Reading a nanobody interface on a phosphotransferase EIIB protein

A lysine projects from a helix of the target, a bacterial phosphotransferase system EIIB component type 2/3 domain-containing protein, offering both a charged tip and a greasy stem. Here we compare variants of a nanobody (VHH) that covers this lysine, a second helix and nearby loops. Nobody has measured binding for these variants, and every structure and outcome comes from a structure prediction model.

Target: MSQSISASQVNTIIFACEAGMGSSLMSVNALKKKLKAAQVKDVTVVHKPVRDIPSDAQVVVVHKGLAKTAHAKAPNAVIVAFNHFLNDPIFDQLVNAMVTKAEIVGADF

Starting binder: QLQLVESGGGLVQPGGSLRLSCEASGFVPDNTDDYWYRQAPGKQRELVAFIFPSGYTNYADSVKGRFTISRDNAKNTVYLQMNSLRPEDTAIYYCAKLTIEGDEYNMYWGKGTPVTVSS

Computed backbone of the complex, before any changes:
């Protein structure tokens, strides 16, 4: 059963990566810019190493290869797992859910 | 050189229709987020509609059902079909693209095309 959360409840999105990965920075900046351009208000994107994910995180965006590690750190968080660092369709899906106040549906564990 | 040029604005009666075009040059087609914004005199610029490469579209509540955003990648052009126009739709309309250039996502803006809805 996949976890989900209403976008209306989300005030913080944790973008988690392994430290020092340049391509992760591009993905973080893309997500931030998409949210700003779509005028999504009252949400903050925070970039952290996977080991630093807060246990009470609401939504964690992370590469699919790190999804299980992120789930272990924040078992109740909705894990949005992407595959491609450049313009993965899941980034568009996440932004659209935030705009429409729809459910954000995460990975299964 | 990356450029966006809007066209299709003008004066129209209430209830009329206009089709705005945003012709892009220097951009890679089908890999951009595309937006229409508008700004009425004395007001903040507001988002009107967007379309993502994935096909997701969205509209401001004030235009939903009346406006349609679309894209023709062969012409590298984004459209805003505006039907059932109202005086409150009077504004300068801007297209914008969010795209990757090098290692960064950047926002590019057109110069705007004025739309006046008046009897």
């Amino acid at each position: 059963m996949s976890q989900s959360i209403s976008a209306s409840q989300v005030n913080t999105i944790i973008f988690a990566c392994e430290a020092g990965m340049g391509s992760s920075l591009m993905s973080v900046n893309a997500l931030k810019k998409k949210l700003k351009a779509a005028q999504v208000k009252d949400v903050t994107v925070v970039h952290k190493p996977v080991r630093d994910i807060p246990s009470d995180a609401q939504v964690v965006v992370v590469h699919k290869g790190l999804a299980k590690t992120a789930h272990a750190k924040a078992p109740n968080a909705v894990i949005v797992a992407f595959n491609h660092f450049l313009n993965d369709p899941i980034f568009d899906q996440l932004v659209n859910a935030m705009v429409t106040k729809a459910e954000i549906v995460g990975a299964d564990f | 050189q990356l450029q966006l040029v809007e066209s299709g604005g003008g004066l129209v009666q209430p209830g009329g229709s206009l089709r705005l075009s945003c012709e892009a040059s220097g951009f890679v087609p089908d890999n951009t987020d595309d937006y229409w914004y508008r700004q009425a005199p004395g007001k903040q610029r507001e988002l009107v509609a967007f379309i993502f490469p994935s096909g997701y579209t969205n509209y401001a509540d004030s235009v939903k059902g009346r406006f349609t955003i679309s894209r023709d990648n062969a012409k590298n052009t984004v459209y805003l079909q505006m039907n059932s126009l109202r005086p409150e739709d009077t504004a300068i309309y801007y297209c914008a693209k969010l795209t990757i250039e090098g290692d960064e996502y950047n926002m590019y803006w057109g110069k705007g095309t004025p739309v006046t809805v008046s009897s």

Numbering runs sequentially along each chain, without an antibody scheme. Every edit is made in the binder, on the best version so far, called the working design.

Q: Binder D33, in CDR1, forms a salt bridge with target K34 and lies near the like charge of target D92. How does D33E change predicted affinity?

A: It falls sharply, and the mutant cannot be placed reliably. Glutamate keeps the charge but reaches farther, which may spoil the salt bridge or increase the repulsion. D33 stays.

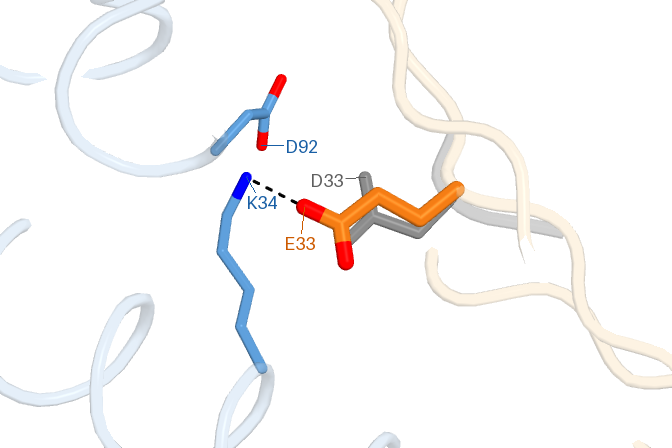
D33E beside target K34 and D92, with the old side chain gray, the new one orange and target residues blue. Dashes in these pictures mark polar contacts in a single prediction; only those that persist from model to model count as bonds in the text.

Q: Binder Y56, in CDR2, rests against target D92, Q93 and N96. Is the Y56I mutant predicted to hold on as well?

A: Yes, and far better. Isoleucine touches the same residues, while binder N58 leaves target V99 and hydrogen-bonds to target N96. A compact, nonpolar side chain probably fits this helix more snugly. Y56I enters the working design.

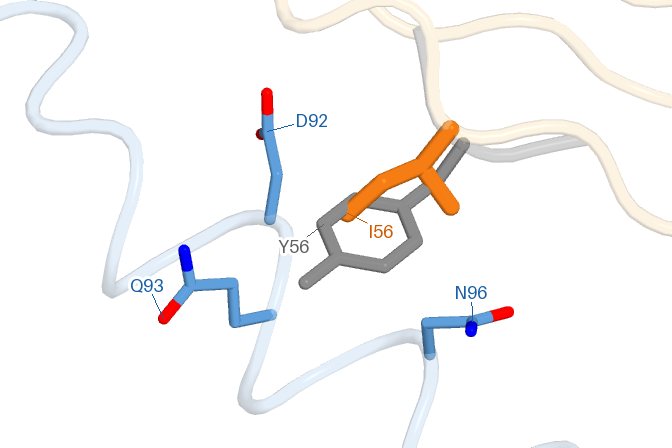
Y56I with target D92, Q93 and N96.

Q: Binder N58, in CDR2, now hydrogen-bonds to target N96. Is N58Q harmful or helpful to the modelled complex?

A: Harmful. Glutamine keeps the bond and adds packing against target N96 and T100, so the contacts do not explain the loss. N58 stays.

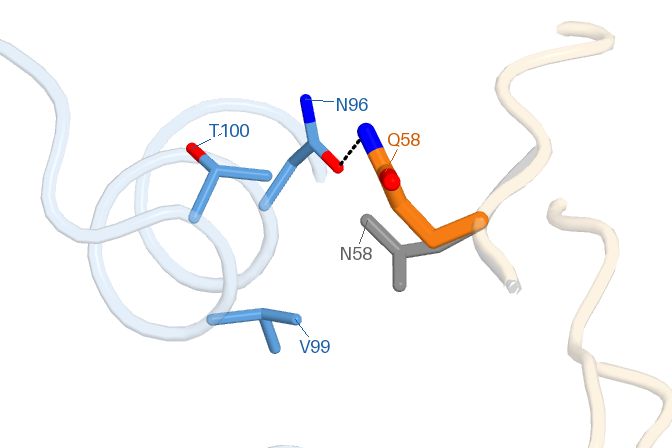
N58Q with target N96, V99 and T100.

Q: Binder F50, in CDR2, leans on target V99. Would you estimate that F50I strengthens, weakens or preserves binding?

A: It greatly weakens predicted binding. Isoleucine touches target A38 instead, while binder N58 picks up target V99 and binder R45 gains a backbone hydrogen bond with target Q39. These apparently cannot replace the ring's reach, so F50 remains.

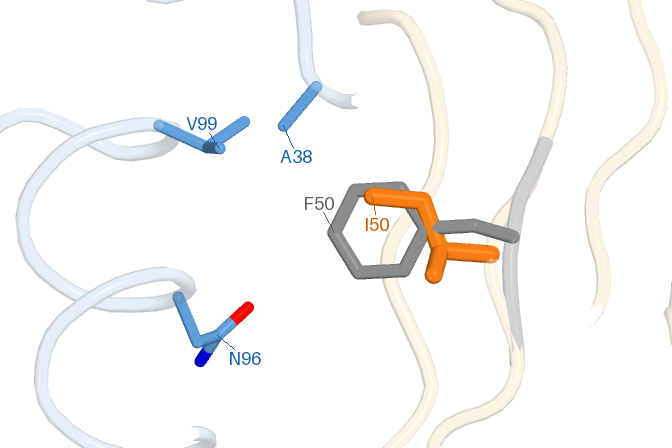
F50I with target A38, N96 and V99.

Q: Binder I56 sits against target D92, Q93 and N96. What does I56N do to predicted affinity?

A: It drops steeply. Asparagine only grazes target Q93 and N96, and binder S54 and N58 lose their hydrogen bonds to target D92 and N96. Similar size seems insufficient without the nonpolar surface. I56 stays.

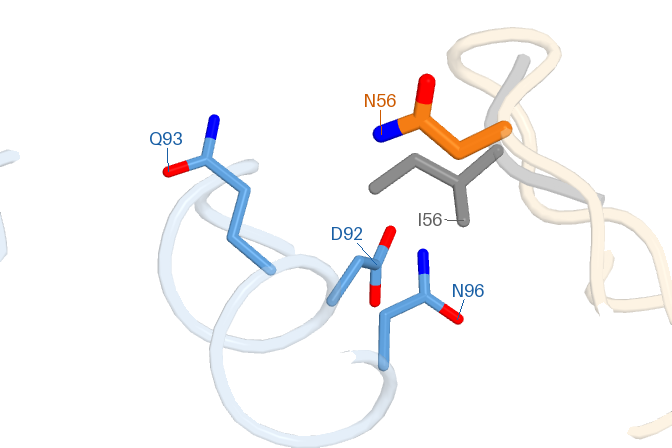
I56N with target D92, Q93 and N96.

Q: Binder S54, in CDR2, hydrogen-bonds to target D92. In CDR3, L98 lies against target K33 and K34, and I100 against target M26. With S54H, L98D and I100V, does the modelled grip last?

A: No, it is far weaker, with no dependable placement, and all three are dropped. Losing leucine's packing along the lysines may contribute, but the effects cannot be separated.

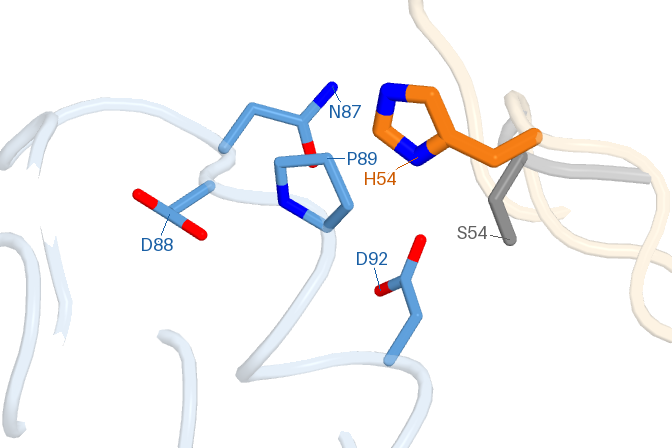
S54H with target N87, D88, P89 and D92.

Q: Binder I56 still covers target D92, Q93 and N96. Does I56H help or harm the predicted complex?

A: It does great harm. Histidine retains only target N96, which binder F52 now also touches, and binder S54 loses its hydrogen bond to target D92. A flat, polar ring probably fits less well than branched isoleucine, which stays.

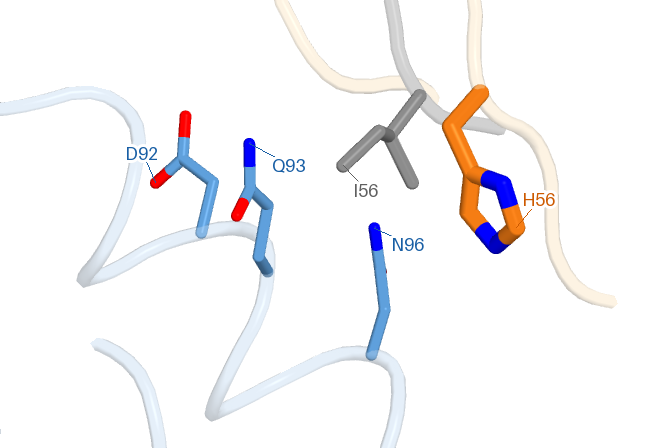
I56H with target D92, Q93 and N96.

Q: Binder Y105, in CDR3, touches target A30 and hydrogen-bonds to target N87 and, through the backbone, K33. Binder F50 and I56 meet the helix spanning target D92 to V99. Do F50S, I56S and Y105D strengthen, weaken or preserve binding?

A: They weaken it severely, by this estimate, leaving the binder's position uncertain. Shrinking three packing residues plausibly removes too much surface. None is kept.

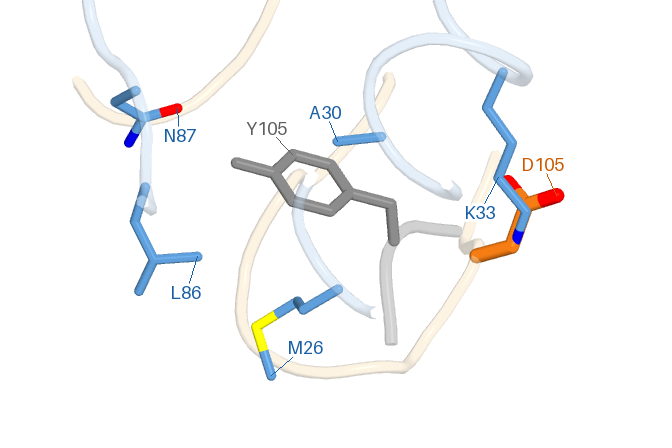
Y105D, overlaid on the earlier pose, with target A30, K33 and N87.

Q: Binder F52, in CDR2, contacts target D92 and V95, binder N58 bonds to target N96, and binder Y105 meets target A30, K33 and N87. How does predicted affinity respond to F52Y, N58D and Y105N?

A: It falls a long way, and no reliable complex emerges. The lost ring or the added charge could matter, though neither is isolated. The working design stands.

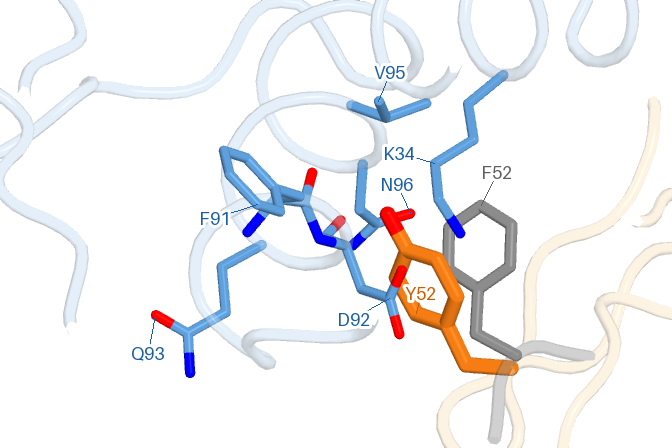
F52Y, overlaid on the earlier pose, with target K34, D92 and V95.

Q: Binder Y35, in CDR1, rests on target A37. In CDR3, E104 has no steady partner, while Y105 meets target A30, K33 and N87. Is a mutant with Y35T, E104I and Y105H expected to hold on as well?

A: No, much less well, and its placement is unsure. Replacing both tyrosines may cost packing, but no single edit can be blamed. All are set aside.

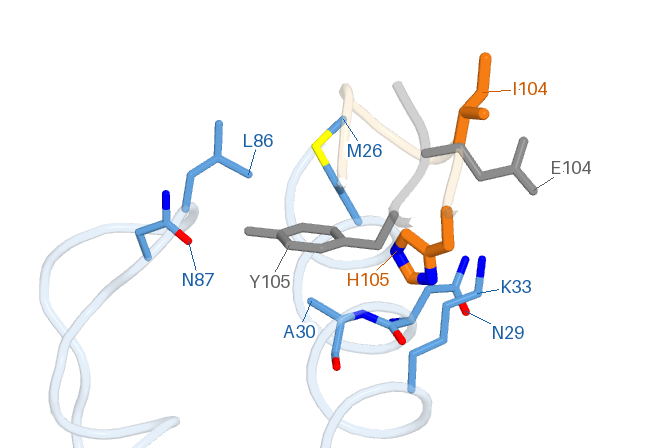
Y105H and E104I, overlaid on the earlier pose, with target M26, A30, K33 and N87.

Q: Binder T57, in CDR2, brushes target N96, and binder D103, in CDR3, brushes target M26. Binder Y105 retains the same partners. Are T57L, D103L and Y105W harmful or helpful?

A: Helpful, the prediction says. Binder L57 still only skims target N96, but L103 settles on target M26, and W105 spreads across target A30, K33 and N87, keeping the backbone bond. Binder R45 gains a backbone bond with target Q39, while S54 loses its bond to target D92 and I100 leaves target M26. Broader nonpolar packing in CDR3 is a plausible reason, though the credit belongs to the set. All three carry forward.

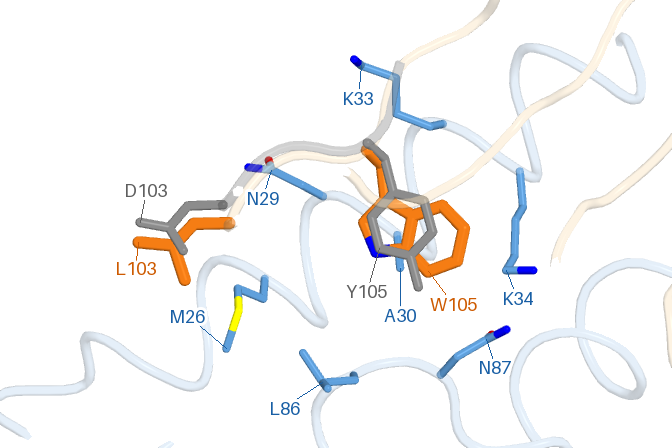
Y105W and D103L with target M26, A30, K33 and N87.

Q: Binder P53, in CDR2, hardly reaches target D92. What is your estimate for P53S: stronger, weaker or unchanged binding?

A: Stronger, as computed. Serine hydrogen-bonds to target N87, and binder S54 regains its bond and packing with target D92. Removing proline's constraint may let the loop settle. P53S joins the working design.

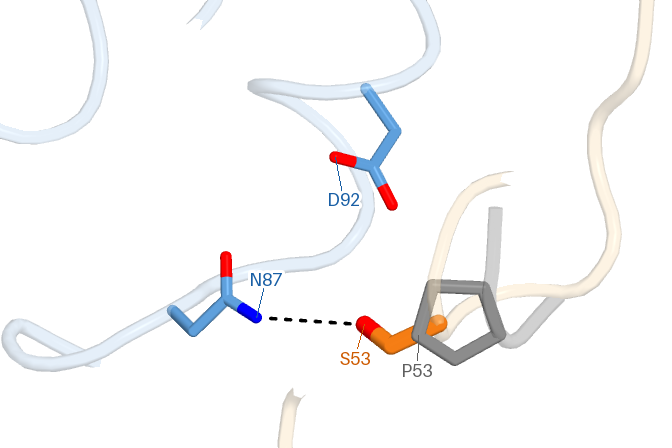
P53S with target N87 and D92.

Q: Binder L98 lies along target K33 and K34. Which way does predicted affinity move with L98Y?

A: It falls. Tyrosine touches the same lysines, so the contacts give no clear reason, although the ring may be too bulky. L98 stays.

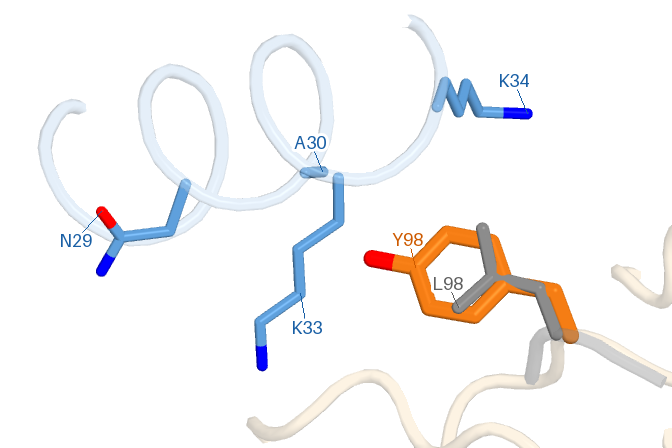
L98Y with target K33 and K34.

Q: Binder S53 hydrogen-bonds to target N87. Does the S53G mutant hold on as well in the model?

A: Yes, about as well. Glycine loses that bond and merely grazes target D92, suggesting that the earlier gain owes more to removing proline than to adding a hydroxyl. S53 is retained.

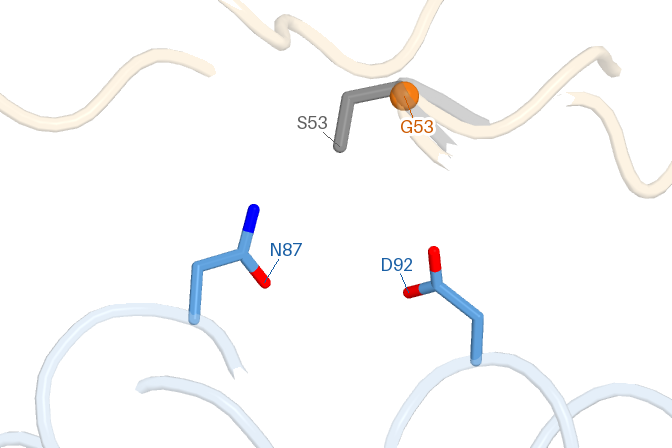
S53G with target N87 and D92.

Q: Binder N31, in CDR1, touches and hydrogen-bonds to target N87. Binder F50 meets target V99, and binder L98 meets target K33 and K34. Do N31L, F50Q and L98E help or harm the modelled complex?

A: They harm it badly, leaving no trustworthy arrangement, and are discarded. Turning two nonpolar contacts polar is a possible cause, even though glutamate complements the lysines in charge.

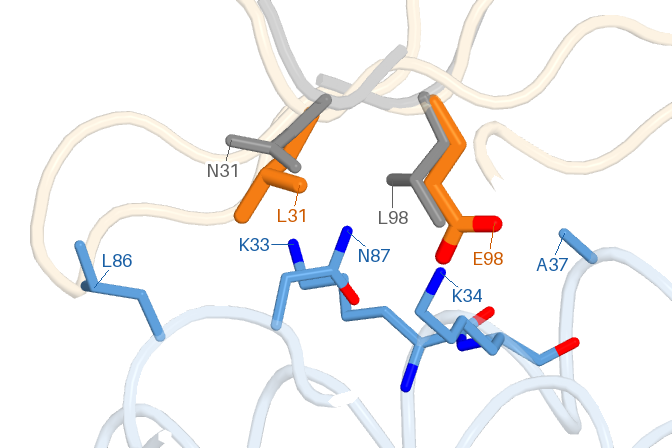
L98E and N31L, overlaid on the earlier pose, with target K33, K34, L86 and N87.

Q: Binder N31 still bonds to target N87. Would N31L alone strengthen, weaken or preserve binding?

A: It roughly preserves predicted binding. Leucine rests on target L86 and N87, while binder W105 loses its contact with target N87. New packing may offset the lost bond, which points to F50Q, L98E or both in the previous mutant. N31 stays.

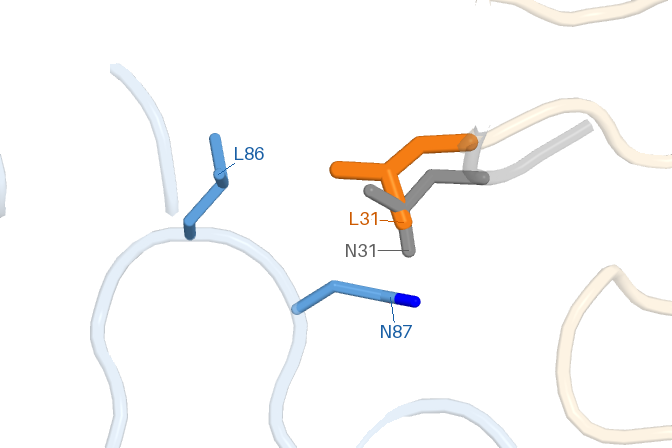
N31L with target L86 and N87.

Q: Binder L103 presses on target M26. What happens to predicted affinity with L103F?

A: It holds about steady. Phenylalanine meets the same methionine, whose flexible side chain probably accommodates either nonpolar shape. L103 remains.

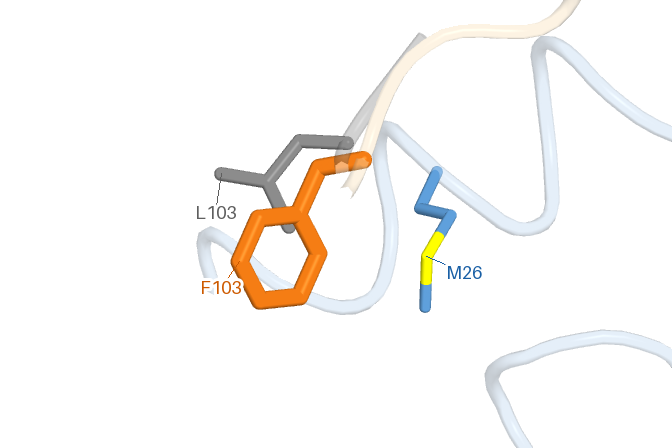
L103F with target M26.

Q: Binder F52 lies against target D92 and V95. With F52Y alone, is the binder expected to hold on as well?

A: No, less well. Tyrosine keeps both contacts, and binder W105 adds a backbone hydrogen bond with target N29. The contacts leave the loss unexplained, though the hydroxyl may be costly to bury. F52 stays.

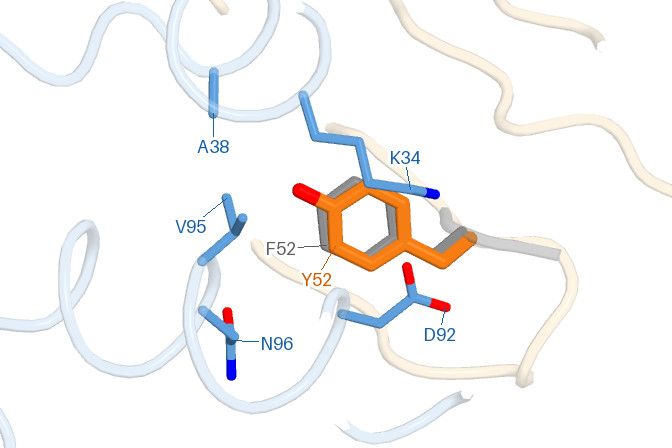
F52Y with target K34, D92 and V95.

The best design overall carries P53S, Y56I, T57L, D103L and Y105W. It ranks far above the start, and its interface is predicted with confidence.

Final binder: QLQLVESGGGLVQPGGSLRLSCEASGFVPDNTDDYWYRQAPGKQRELVAFIFSSGILNYADSVKGRFTISRDNAKNTVYLQMNSLRPEDTAIYYCAKLTIEGLEWNMYWGKGTPVTVSS

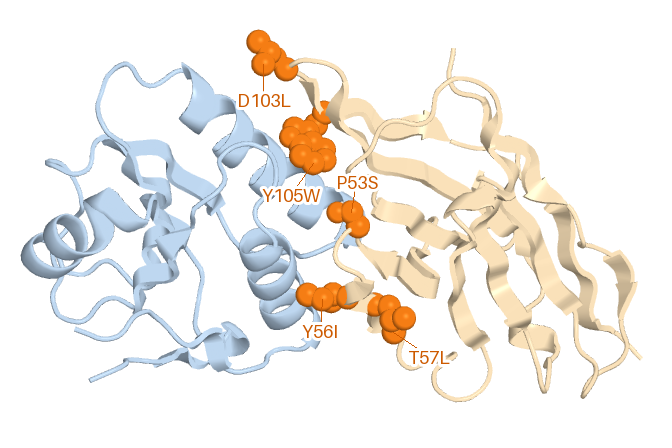
The whole final complex, target pale blue and binder pale orange, with side chains that differ from the start as orange spheres.

Along the target helix from D92 to V99, the predictions favor a largely nonpolar CDR2: phenylalanine at binder positions 50 and 52 and isoleucine at 56, with N58 supplying a hydrogen bond and serine or glycine at 53. Around target K33 and K34, they favor the short acid of binder D33 and the leucine at 98. Binder W105 and a nonpolar residue at 103, facing target M26, are supported as part of a set with L57. Binder position 103 accepts leucine or phenylalanine, and 31 accepts asparagine or leucine. Binder Y35, Y37, R45, L47 and M107 meet target A37 to Q39, but none is tested alone.

The predictions argue against lengthening binder D33 or N58, putting isoleucine at 50 or tyrosine at 52 or 98, placing asparagine, histidine or tyrosine at 56, and trading several packing residues for polar ones at once.